Designing a nanobody against a DUF1877 family protein

The target was a DUF1877 family protein from Actinomycetes: MSLLVHTYVRGASGTRYFLDDPDDNLAGFEKSRTKLWGSQAARDLGARFFPQLAASDLYVEPEDARAFLAECDLLGDHLAELGEHSGYGADYVQARLANIREAAVRAVDVGGGVIVW

The starting binder was a 126-residue nanobody: QVQLQESGGGLVQAGGSLRLSCAASGRIRFLPIYGWYRQAPGKEREFVATIINERRLNYADSVKGRFTISRDNAKNTVYLQMNSLKPEDTAVYYCAASNAIPPADYVLSESDYQYWGQGTQVTVSS

Co-folded model of the target and the binder:
């Protein structure tokens, strides 16, 4: 079982509408919630959004999309540390983080948000 | 965009079981919401069950404890396991889906589903 990342837009009723997924929108193994995204290493780097995955699905609102994108870039500067700590390796973290970052860029572009689940 | 195809309907005696399947195909690999609706002759279509992701399930009171909705994301398929069937369960059963997630306190209505299957007949004899 793997996590997925989606970009969404909000409708008038507060409903989230998914945009079409890219061909690759994997966001890591299910255990990535605790071993990677919600790890002590990610928390020590100052991540505020990603660690929510340890306890719940991550819902990034449109007003937070830029801050979330910045957090993607923050984690992207520490791929070796995150790869070693998680046991998944830097290449794995890079690939999954890139998918999440692409969704965040798309969210900023359309005025939408991001869901990881 | 997305096509839904139901299967598994048929004739069964009261007290019996059936499992309906709904296969999804198309451009969107994952749809967040699936539901089952049914329509008996001369009646309005009514809600049976919804599943949002694999975690949030809801059932009509008339089917709680007897019916189970589930999904297999690898097969892009949704199921409705129907146990302890009654003649009152006789209806055409429709699979429905949406690319939307309403707020947690929002009650889904029939109009929130954008994709519908053709339906499969379930007949429960006494």

Residues are numbered sequentially along each chain, without an antibody numbering scheme. Every structure and change in binding described here was computed, and none was measured.

The site centered on the target's L4, H6, F18 and W117, beside a strand running through R16, Y17 and F18. The nanobody approached with all three binding loops, CDR1, CDR2 and CDR3. Each design was made from the current lead, the best binder predicted so far.

1. The substitution L57T changed a CDR2 leucine that had no consistent contact with the target. Predicted engagement of the target intensified greatly, and this design became the current lead. The threonine made no lasting contact either, but the binder's I52 now rested against target W117. The smaller side chain may have let the loop settle differently, an indirect effect at most.

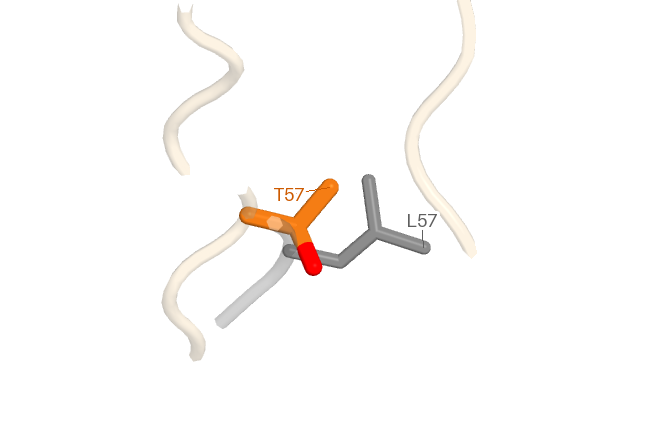
L57T is shown with the old side chain gray and the new one orange, and no target residue (blue in close-ups) near enough to draw. Throughout, dashed lines are the polar contacts of just the one model drawn; a bond that most other predictions lack is treated as absent in the text.

2. F30R put arginine in place of a CDR1 phenylalanine that lay against target L4, H6, F18 and W117. The change seemed to hurt predicted binding badly, and it was dropped. Arginine kept only the contact with target L4. A flexible, charged side chain was probably a poor substitute for a flat ring on this largely hydrophobic patch.

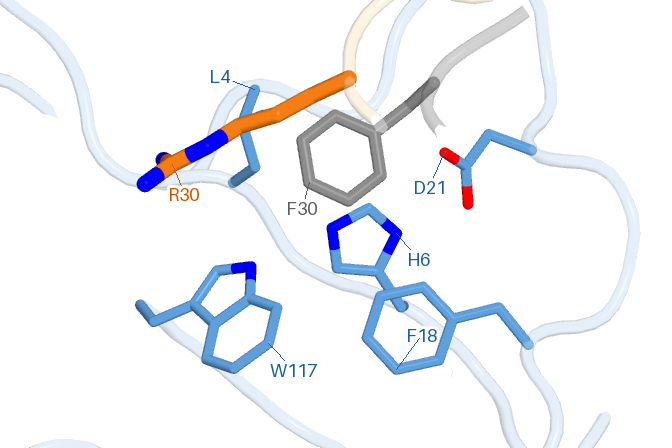
F30R is shown with target L4, H6, F18, D21 and W117.

3. P32N replaced a CDR1 proline that sat on target F18 and W117. In silico, affinity declined steeply relative to the current lead, which was retained. The model could not place this variant reliably, so its contacts were unknown. Proline may both stiffen the loop and offer a nonpolar surface to the aromatic rings, neither of which asparagine does well.

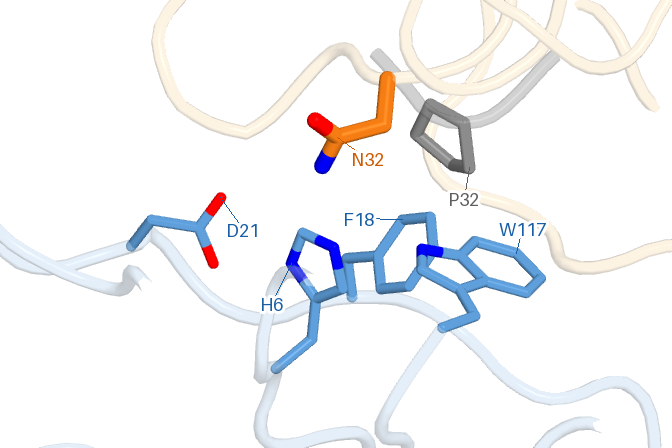
P32N is shown with target H6, F18, D21 and W117.

4. F30T exchanged the ring touching target L4, H6, F18 and W117 for a threonine. The computed verdict was a severely impaired binder, and the current lead stood. No trustworthy binding arrangement emerged. Threonine is uncharged, which suggested that losing the large ring was damaging even without arginine's charge.

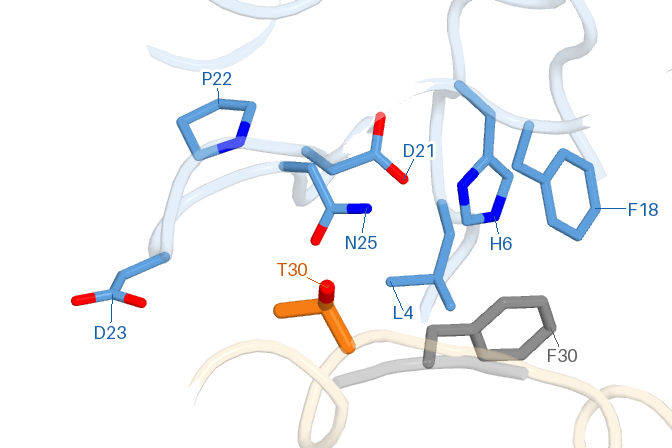
F30T is shown with target residues including L4, H6, F18 and D21.

5. N99R altered a CDR3 asparagine that hydrogen-bonded to the backbone of target F18. Modelled engagement strengthened, and the design became the current lead, now carrying L57T and N99R. Arginine preserved the backbone-to-backbone bond and also lay against target Y17. Its long side chain can stretch across an aromatic ring, which plausibly accounted for the gain.

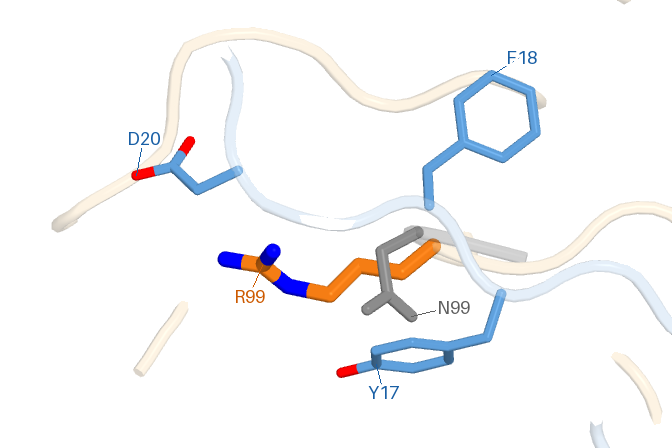
N99R is shown with target Y17, F18 and D20.

6. F30S and R55G came together. The binder's F30 had covered target L4, H6, F18 and W117, while R55 in CDR2 formed a salt bridge with target E30, close to the like-charged target R33. The pair appeared to do great harm to predicted binding and was discarded. Serine only grazed the patch, and glycine made no stable contact. The nanobody shifted, bringing its E54 to target Y59 and its Y106 to target S13, while its R29 lost target D21 and D23 and its I52 left target W117. Removing the ring was a likely contributor, but the two effects could not be separated.

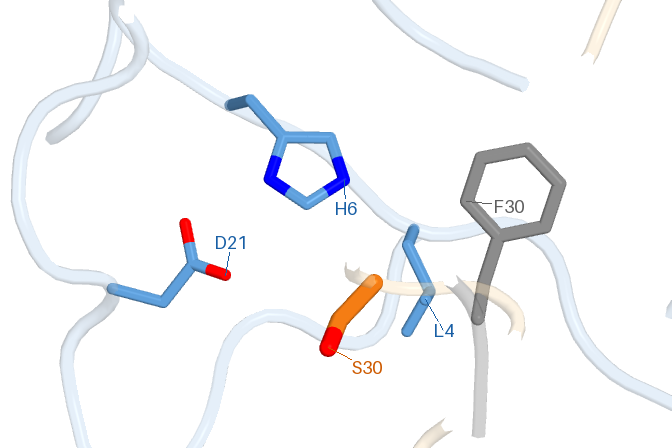
F30S is shown with target L4, H6 and D21, with the old binder laid onto the new pose.

7. F30R was tried with N99R in place, again replacing the ring that met target L4, H6, F18 and W117. Computed affinity fell far below that of the current lead, which was kept. The new arginine merely brushed target L4, H6, D21, D23 and N25, and the binder's R99 came off target Y17. The disturbance in CDR1 apparently spread to CDR3.

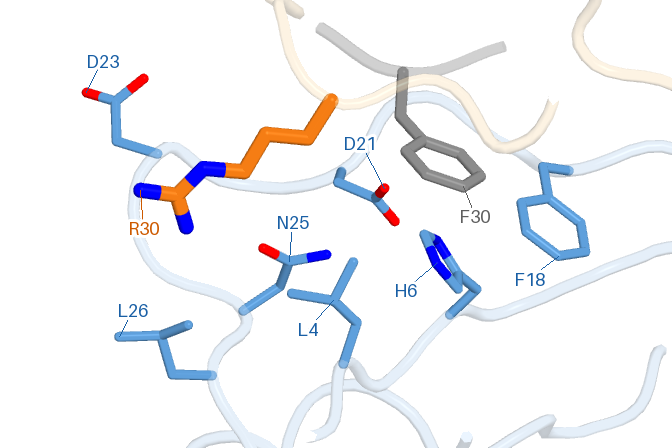
F30R is shown with target residues including L4, H6, D21, D23 and N25.

8. I101V shortened a CDR3 isoleucine whose side chain touched target F18 and W117 and whose backbone hydrogen-bonded to that of target R16. The model judged this a much weaker binder, and it was not carried forward. Valine kept all those contacts, so they did not explain the drop. Elsewhere, the binder's P103 lost target G14, and its R29 traded a hydrogen bond to target D21 and a salt bridge with target D23 for a bond to the D23 backbone. Losing one carbon may have loosened the fit.

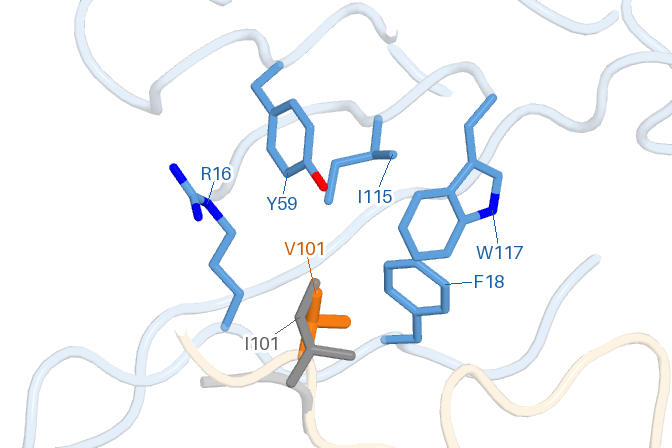
I101V is shown with target R16, F18, Y59, I115 and W117.

9. I101D placed aspartate where isoleucine had contacted target R16, F18 and W117. Predicted engagement waned sharply, leaving the current lead in place. The model found no dependable position for this nanobody. Burying a negative charge against aromatic rings is costly, and that probably added to the loss of hydrophobic bulk.

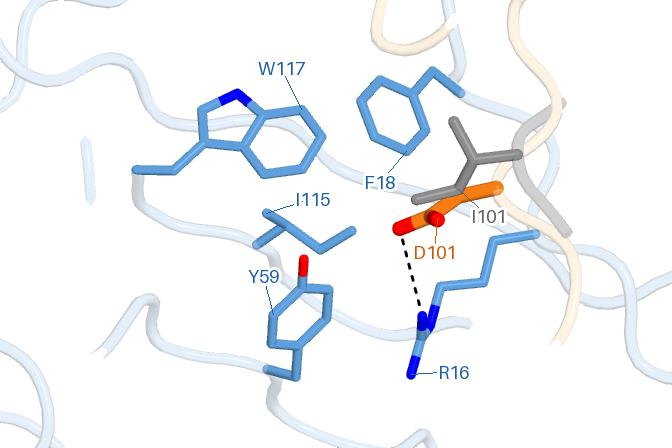
I101D is shown with target R16, F18, Y59, I115 and W117.

10. D105G and D112E changed two CDR3 aspartates, neither in regular contact with the target. Together they seemed to help predicted binding, and both joined L57T and N99R in the current lead. G105 still had no steady partner, and E112 only skimmed target T15. These contacts explained little. Glycine's flexibility or glutamate's longer reach might have mattered, but neither substitution was tested alone.

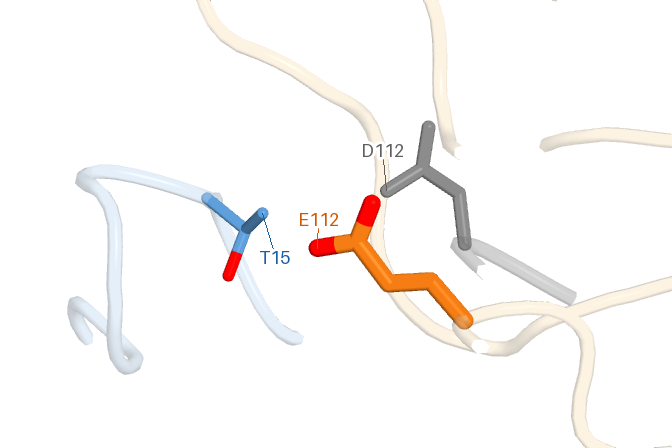
D112E is shown with target T15.

11. I101V was made in the updated lead, where isoleucine still contacted target R16, F18 and W117. In silico, affinity dropped far beneath that of the current lead, and the design was set aside. Valine held on to target R16 and F18 but lost W117, and the binder's R55 lost its salt bridge with target E30. The shorter side chain seemed less able to span both rings.

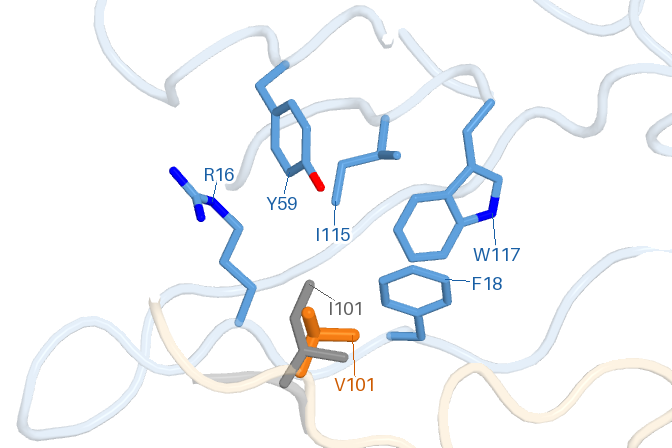
I101V is shown among target R16, F18, Y59, I115 and W117.

12. F30R was applied to the same lead, whose phenylalanine still rested on target L4, H6, F18 and W117. The predicted verdict was a far poorer binder, so phenylalanine stayed. Arginine hydrogen-bonded to target N25 instead, while the binder's R99 and P103 lost target Y17 and G14, respectively. A polar bond at the edge apparently could not repay the lost packing.

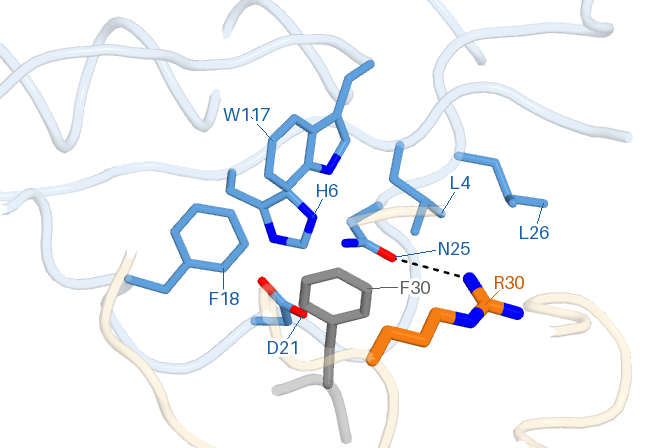
F30R is shown with target residues including L4, H6, F18, N25 and W117.

13. F30R was paired with A104G, changing both the ring on target L4, H6, F18 and W117 and a CDR3 alanine with no persistent contact. Modelled engagement weakened greatly, and neither substitution was kept. Arginine touched target L4 and hydrogen-bonded to N25, while glycine found no partner. The binder's I28 gained target D20, but its R99 lost target Y17. F30R alone had been similarly costly, so the role of A104G remained unclear.

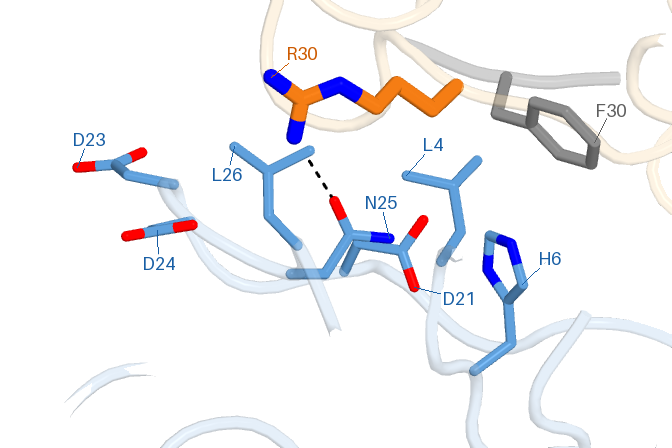
F30R is shown with target residues including L4, H6, D21 and N25.

14. L31I and I101V changed a CDR1 leucine without stable target contact and the isoleucine that met target R16, F18 and W117. The combination seemed to hurt predicted binding severely, and the current lead remained. I31 made no lasting contact, and V101 kept target R16 and F18 but lost W117. Valine could have accounted for the result by itself, leaving the effect of L31I unresolved.

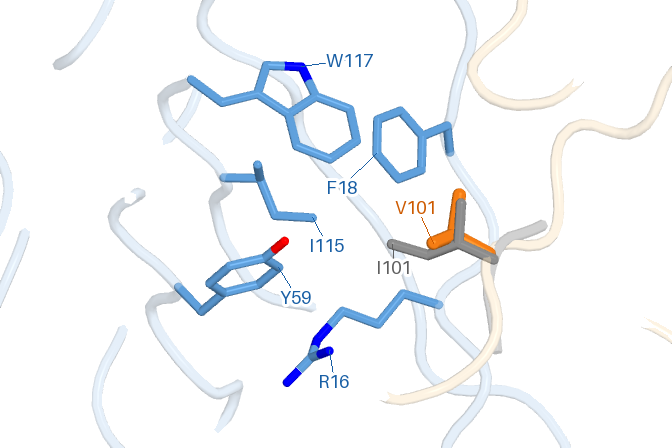
I101V is shown beside target R16, F18, Y59, I115 and W117.

15. P102H replaced a CDR3 proline that only lightly touched target T15. Computed affinity declined heavily relative to the current lead, and the design was rejected. No reliable complex was predicted. Since proline had made so little contact, its value may have lain in shaping the loop beside the binder's I101.

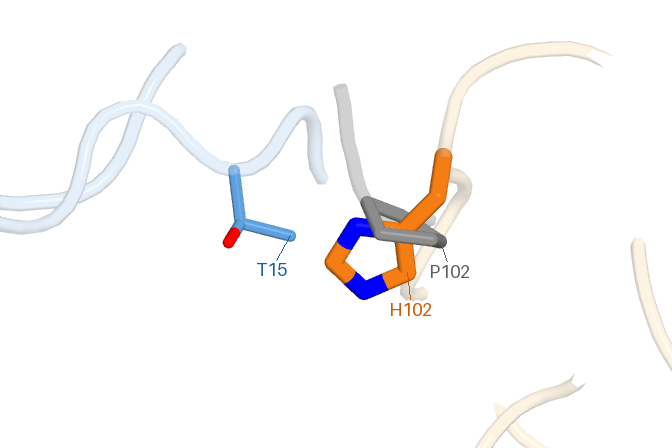
P102H is shown with target T15.

The best overall was design 10, which carried L57T, N99R, D105G and D112E and was predicted to bind far better than the start: QVQLQESGGGLVQAGGSLRLSCAASGRIRFLPIYGWYRQAPGKEREFVATIINERRTNYADSVKGRFTISRDNAKNTVYLQMNSLKPEDTAVYYCAASRAIPPAGYVLSESEYQYWGQGTQVTVSS

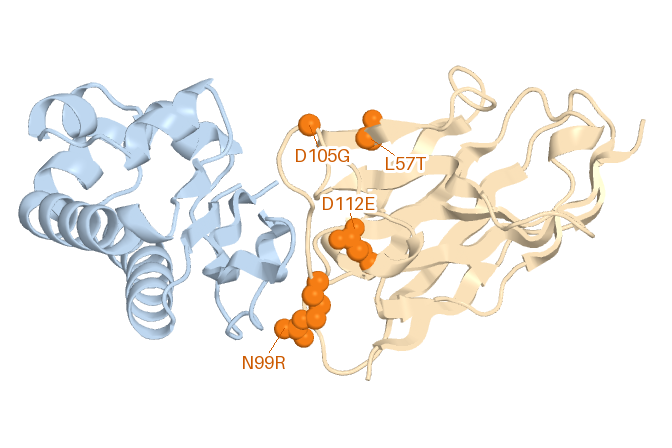
The final complex is shown with the target pale blue, the binder pale orange and the side chains that differ from the start as orange spheres.

The final interface was modelled with confidence, and the predictions favored a binder that covers target F18 and W117 with closely fitting nonpolar side chains. In this nanobody, that meant an aromatic ring at 30, also reaching target L4 and H6, with proline at 32 and isoleucine at 101. The binder's I52 and N53 added contact with target W117, and its R55 paired with target E30 and D57.

Along the target's strand, the predictions favored backbone pairing from binder positions 99 and 101, with proline kept at 102. Arginine suited position 99, where it lay on target Y17 and, in the final model, formed a salt bridge with target D20. Threonine at 57 and the G105 and E112 pair were also favored despite little direct contact. The substitutions to avoid, by these predictions, were charged or small polar residues at 30, shorter or charged ones at 101, and polar replacements for the prolines at 32 and 102.